Editing a helical minibinder against a VOC domain-containing protein

The starting design is a 94-residue minibinder that rests helices 1 and 4 against its target, a VOC domain-containing protein. Every structure and binding outcome here is a computational prediction, not a measurement.

Target sequence: MKFICPLIVVDDIEASKKFYTKILGQEITMDFGANVTFAESFAIQSKSSWTGFVDKPASDIRYQGNDAELYFEEEEFDVFVERLKTYEVKYVHPVIEHAWGQRVVRFYDPDMHIIEVGESMMNVCRRFHAEGMTVEEIVTRTMFPKEVVTMFLEEE

Starting binder: KLSRSEAREVLDVIIFYYREFRKAKADAGDDDDDQEAAKKAFRQKIKAALGDVLAELDEDVRDEFFALLNDSDFGLATVSDIMALFVEVFFKDR

Computed backbone of the complex, before any changes:
Amino acid sequence: MKFICPLIVVDDIEASKKFYTKILGQEITMDFGANVTFAESFAIQSKSSWTGFVDKPASDIRYQGNDAELYFEEEEFDVFVERLKTYEVKYVHPVIEHAWGQRVVRFYDPDMHIIEVGESMMNVCRRFHAEGMTVEEIVTRTMFPKEVVTMFLEEE
Amino acid sequence: KLSRSEAREVLDVIIFYYREFRKAKADAGDDDDDQEAAKKAFRQKIKAALGDVLAELDEDVRDEFFALLNDSDFGLATVSDIMALFVEVFFKDR
Repeated sequence: MKFICPLIVVDDIEASKKFYTKILGQEITMDFGANVTFAESFAIQSKSSWTGFVDKPASDIRYQGNDAELYFEEEEFDVFVERLKTYEVKYVHPVIEHAWGQRVVRFYDPDMHIIEVGESMMNVCRRFHAEGMTVEEIVTRTMFPKEVVTMFLEEE
Repeated sequence: KLSRSEAREVLDVIIFYYREFRKAKADAGDDDDDQEAAKKAFRQKIKAALGDVLAELDEDVRDEFFALLNDSDFGLATVSDIMALFVEVFFKDR
């Protein structure tokens, strides 16, 4: 068995296309009208077509279950967070920082699916280094091995 | 062989599972059954992320990875050691 593509159901394909391209920077890689794939990795399906595929009425397709998420990583986390403020998204929670230094934010898409955007660990390491932490201090703070930390600090 | 960008994608998957393993262990607290379930699940996830990559390695390097994956004391430190070895092999020409 092969895993191919996660799929989420949406009310308005055009609204979702704008959300995933403009806010999340995802490229549309296939567009079949009622089904659109982003980044060759996940798809949206129109609710009106989905009722036929699953043989369920529209009232059985429910949103805001808070029981799943799409996770994205951002290399320019502060730039993203400031840009996100210019949109009228509903937040699940504000920006928080994990014990290992990664910052994350969760918000809803147009159909109340949870989106999580996390600071990349490369950006975490670079941020701590810019704040004056040594490699050894970053290793201790993040619990990442020095080999990964030094690679992240040396990448362009 | 694996390109540097392909190797980076594999490393990023391992980094993601390391994050999730930390969360699972924190959520488990001092529940021994939940701690063991997390170890088992994340051992399998890390092994799957490395699967095709390991097949392309020389036998002695592949055996080093399997020694870590099959460690009876597999945990967060083991995943950290796997990432260190991965960087040495794919990014430092070991």

On binder helix 1, Ile15 lies against target Met121, Phe144 and Phe152, while Arg19 forms a salt bridge with target Glu116. Binder Tyr18 and Arg22 hydrogen-bond to the backbone of the target loop around Met143. Helix 4 covers target Pro145, Glu147, Val148 and Met151. Each round edits the working design, the best so far, which is initially this one.

Round 1. Arg22Lys and Phe91Val give much lower predicted affinity. Before the edits, Arg22 touches target Trp100 and hydrogen-bonds to the backbone of Thr142 and Met143, while Phe91 covers target Met151. The variant has no reliable modelled placement, so its contacts cannot explain the result.

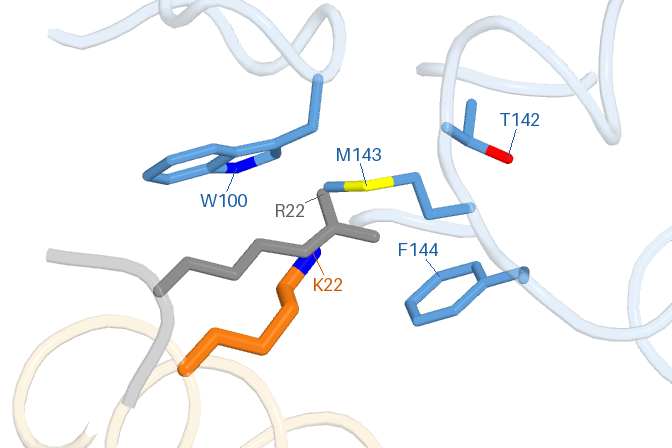
Arg22Lys near target Trp100, Thr142, Met143 and Phe144, with the old side chain gray, the new one orange and target residues blue. The close-ups each come from a single predicted structure, whose polar contacts are dashed; the discussion ignores those that don't recur across predictions.

Round 2. With Arg22Leu and Ala26Gln, predicted binding is weaker. Leu22 lies against target Trp100 and Met143 but cannot make arginine's hydrogen bonds to the loop. Gln26 only grazes target Ala99 and Trp100, and binder Arg19 rearranges its contacts. Losing the loop bonds without replacement may be the cost.

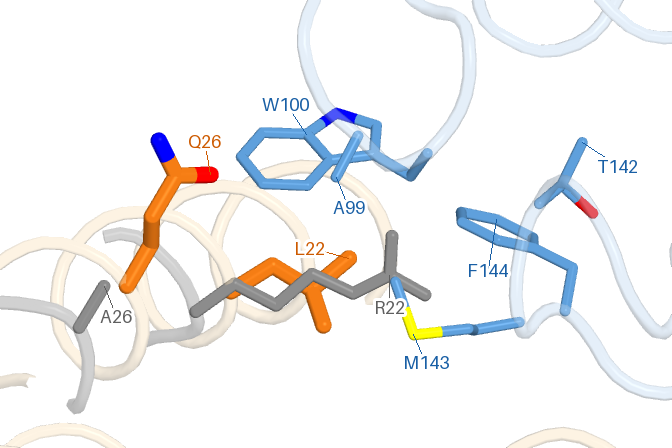
Arg22Leu and Ala26Gln beside target Ala99, Trp100, Thr142, Met143 and Phe144.

Round 3. Arg22Ala plus Val87Tyr is predicted to destabilize the complex severely. Ala22 keeps only the contact with target Trp100, although binder Tyr18 gains a bond to the Thr142 backbone. Tyr87 still meets target Glu147 and Met151 but loses Val148, and other binder contacts with Glu147 and Met151 disappear. The ring may be too bulky here.

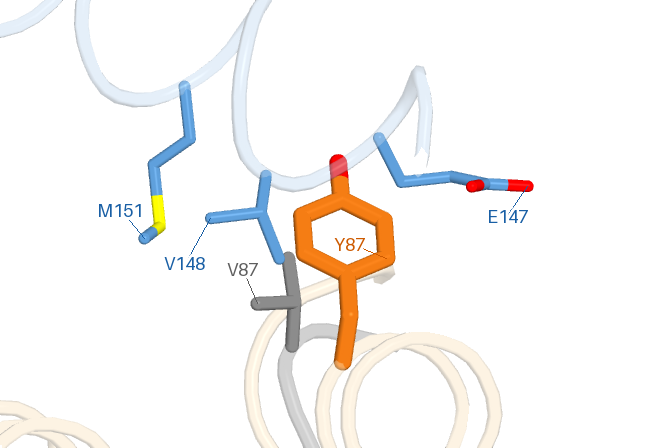
Val87Tyr with target Glu147, Val148 and Met151.

Round 4. Arg8Tyr and Tyr18Lys leave predicted binding far weaker. Tyrosine cannot reproduce Arg8's salt bridge with target Glu155, and lysine removes the ring lying on target Phe144. The modelled arrangement is too uncertain to show which change matters.

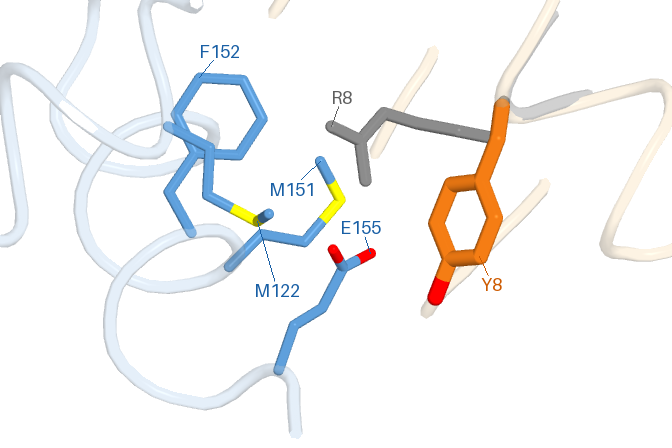
Arg8Tyr, laid onto the earlier design's pose, near target Met122, Met151, Phe152 and Glu155.

Round 5. Tyr18Lys and Arg22Leu give higher predicted affinity, and both enter the working design. Tyr18 bonded to the target backbone at Met143; Lys18 bonds at both Thr142 and Met143, with its chain along Met143 and Phe144. Leu22 sits against target Trp100 and Met143, and binder Ser80 gains a bond to the Met143 backbone. Lysine's amine suits backbone carbonyls, so it plausibly takes over Arg22's polar job and frees position 22 to be hydrophobic. Each edit fared badly with a different partner, so the credit belongs to the pair.

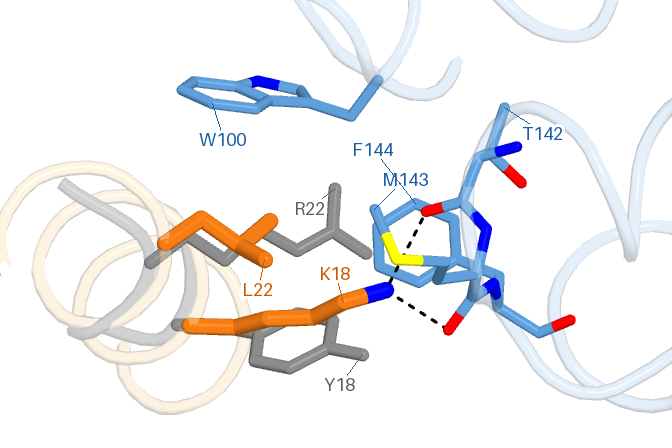
Tyr18Lys and Arg22Leu against target Trp100, Thr142, Met143 and Phe144.

Round 6. Lys23Arg with Ala84Glu is predicted to be very damaging. Arg23 loses lysine's contact with target Trp100 and keeps a positive charge near target Arg106. Glu84 touches target Pro145 and Glu147, as alanine did, but puts an acid beside an acid. Charge repulsion is a reasonable suspect.

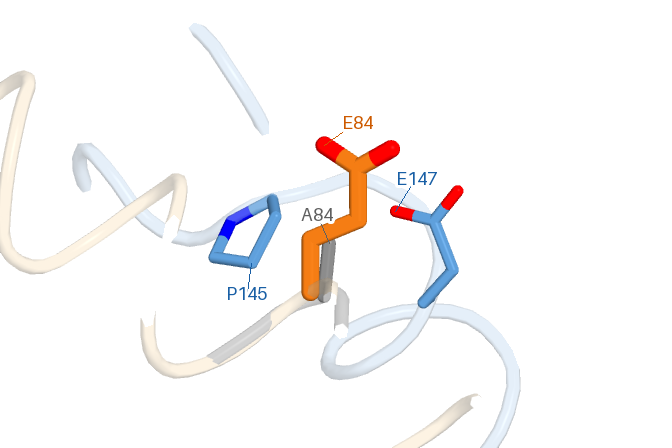
Ala84Glu next to target Pro145 and Glu147.

Round 7. After Lys18Ile and Phe91Val, predicted affinity is far lower. Ile18 retains contact with target Phe144 but has no side-chain donor for the loop backbone, and binder Ser80 loses its bond there too. Val91 no longer holds steady contact with target Met151. Either loss could contribute.

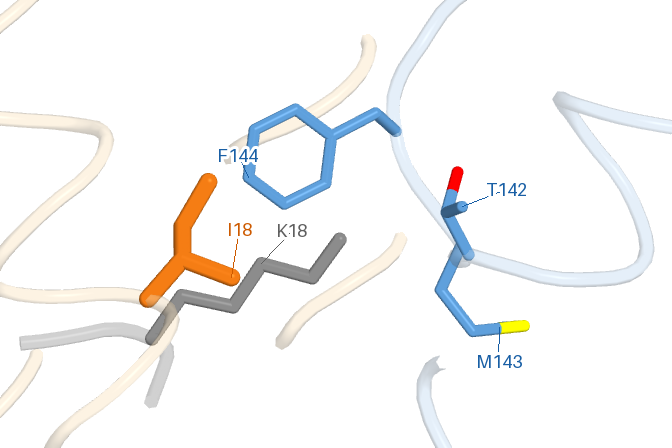
Lys18Ile by target Thr142, Met143 and Phe144.

Round 8. Phe16Tyr and Arg19Lys make predicted binding much weaker. Tyr16 rests on target Tyr71 just as phenylalanine did. Lys19 touches only target Trp100, giving up arginine's contact with Tyr71, hydrogen bond to Gln102 and salt bridge with Glu116. Keeping the charge does not preserve these contacts, though the extra hydroxyl at 16 could also be costly.

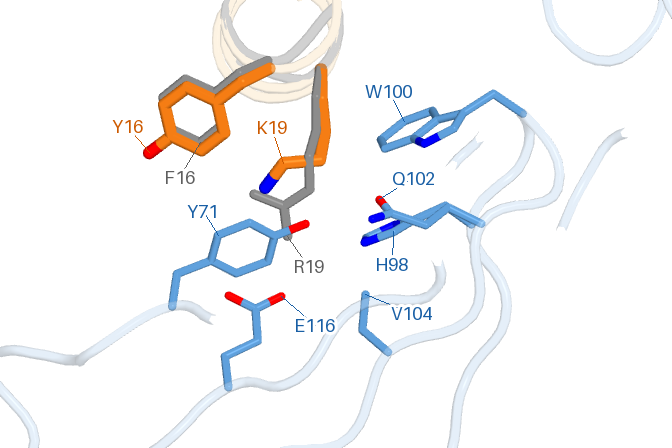
Arg19Lys and Phe16Tyr among target Tyr71, His98, Trp100, Gln102, Val104 and Glu116.

Round 9. Arg19Val and Ser80Glu are predicted to destabilize the complex greatly. Val19 trades arginine's polar contacts for nonpolar contact with target Met121. Glu80 lies against target Met143 and Pro145 but loses serine's backbone bond, and binder Lys18 loses its bond to Thr142. A carboxylate cannot donate to a carbonyl, so disruption at the loop may contribute.

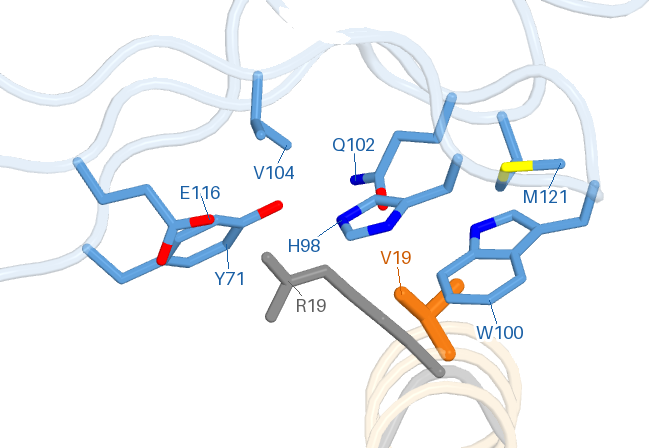
Arg19Val near target Tyr71, Trp100, Gln102, Glu116 and Met121.

Round 10. Ile15Phe with Leu22Ile leaves predicted affinity about the same, and the working design stays. Phe15 keeps target Met121 and Phe144, leaves Phe152, and reaches Glu73, Trp100 and Gln102. Ile22 matches leucine's contacts. Binder Arg8 gains a salt bridge with target Glu75, while Lys18 loses some hold on the loop, so gains and losses may cancel.

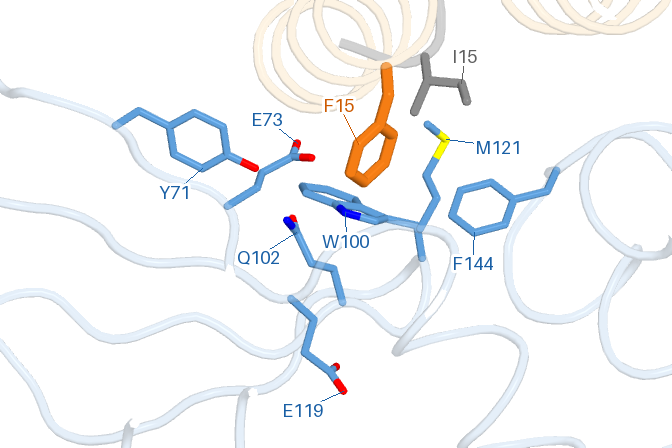
Ile15Phe among target Tyr71, Glu73, Trp100, Gln102, Met121 and Phe144.

Round 11. For Ile15Arg and Phe91Trp, predicted binding is far weaker. No dependable placement emerges, so the new contacts are unknown. Position 15 faces nonpolar target Met121, Phe144 and Phe152, and burying a charge there is a likelier problem than enlarging the ring that covers Met151.

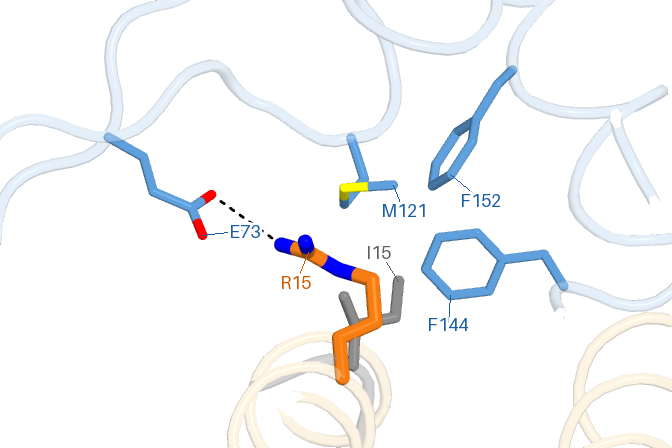
Ile15Arg near target Glu73, Met121, Phe144 and Phe152.

Round 12. Met83Val and Phe91Ile are predicted to be highly damaging. Val83 keeps target Pro145 but falls short of Phe144. Ile91 still touches target Met151, while binder Val87 loses target Val148. These smaller, beta-branched side chains may fill the interface poorly, and they also suit a helix less well.

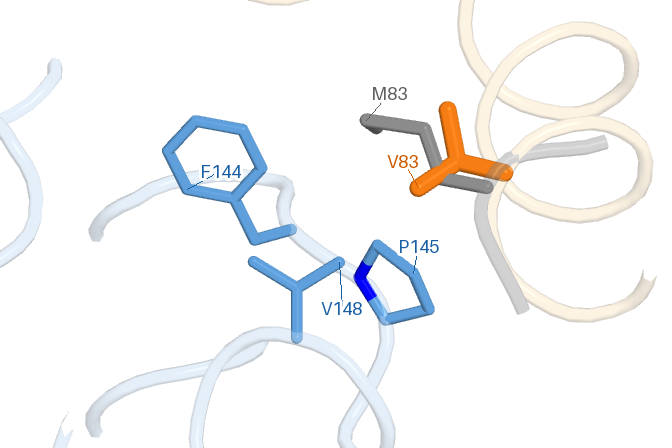
Met83Val beside target Phe144, Pro145 and Val148.

Round 13. Arg19Asn and Phe91Trp are predicted to be tolerated, with essentially no change, and are not carried forward. Asn19 gives up arginine's contacts, including the repulsive approach to target Arg106, and instead touches and hydrogen-bonds to target Trp100. Trp91 keeps target Met151 covered. The Glu116 salt bridge thus looks dispensable in this pairing, perhaps because position 19 finds another polar partner, which lysine and valine did not.

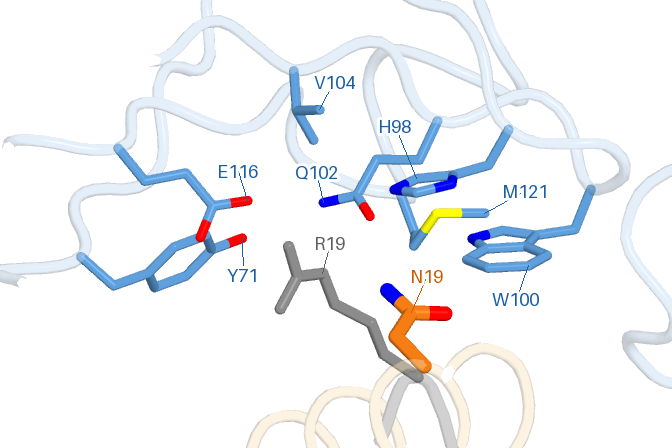
Arg19Asn near target Tyr71, Trp100, Gln102 and Glu116.

Round 14. With Lys23Leu and Met83Leu, predicted binding is stronger, and both join the working design. Leu23 keeps the contact with target Trp100 while removing a positive charge near target Arg106. Leu83 touches target Phe144 and Pro145, as methionine did. Relief of repulsion is the most visible explanation, but leucine's fit at 83 may help too.

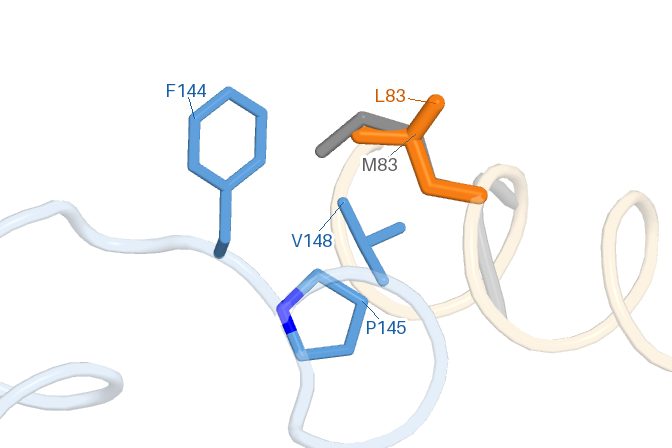
Met83Leu against target Phe144, Pro145 and Val148.

Round 15. Phe16His and Lys18His give much lower predicted affinity. His16 still meets target Tyr71, though with a more polar ring. His18 keeps target Phe144 but loses the backbone bonds to Thr142 and Met143. As with isoleucine, a shorter side chain at 18 seems unable to hold the loop.

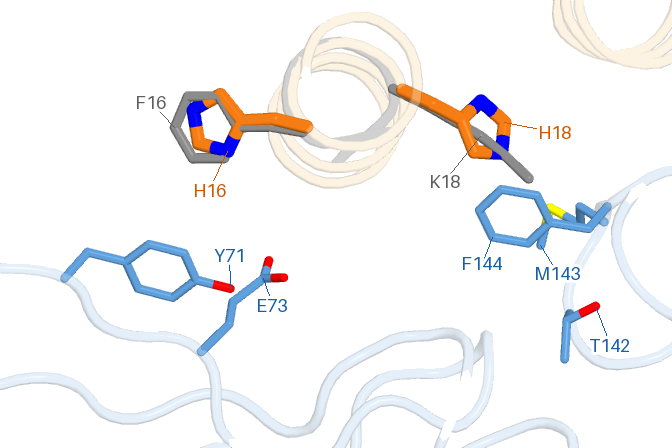
Lys18His and Phe16His with target Tyr71, Glu73, Thr142, Met143 and Phe144.

Round 16. Asp27Ala and Ala77Glu leave predicted binding essentially unchanged, and neither is kept. These binder positions make no lasting target contact before or after, which probably explains why the charge changes matter so little.

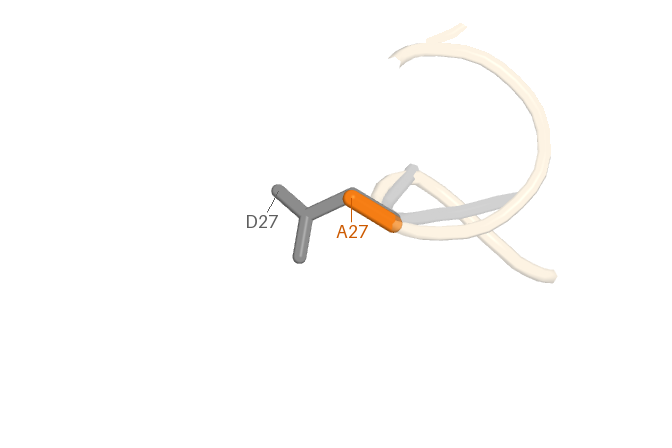
Asp27Ala, with no target residue close enough to be drawn.

The best design is the one from round 14, carrying Tyr18Lys, Arg22Leu, Lys23Leu and Met83Leu. Its interface is modelled with confidence, and its predicted affinity is higher than the starting design's.

Final binder: KLSRSEAREVLDVIIFYKREFLLAKADAGDDDDDQEAAKKAFRQKIKAALGDVLAELDEDVRDEFFALLNDSDFGLATVSDILALFVEVFFKDR

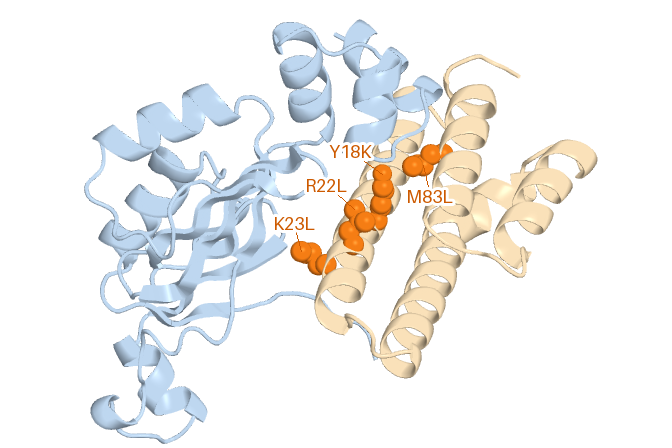
The final complex, with the target pale blue, the binder pale orange and side chains that differ from the start as orange spheres.

Since all edits came in pairs, preferences at single positions remain inferences. The predictions favor hydrogen-bond donors to the target's Thr142 and Met143 backbone, supplied by binder Lys18 and Ser80, with hydrophobic side chains around them. That means leucine or isoleucine at binder 22 once Lys18 is present, leucine at 23 against target Trp100, and leucine at 83 against target Phe144 and Pro145.

Elsewhere on the binder, they favor isoleucine or phenylalanine at 15, phenylalanine at 16, compact residues at 84 and 87, and a large aromatic at 91 over target Met151. Position 19 appears to need a hydrogen-bonding partner, which arginine or asparagine finds, and Arg8 is worth keeping opposite target Glu155. The predictions argue against charge at 15, positive charge at 23, glutamate at 80 or 84, smaller beta-branched residues at 83 or 91, and edits that give up the loop's backbone bonds without replacing them.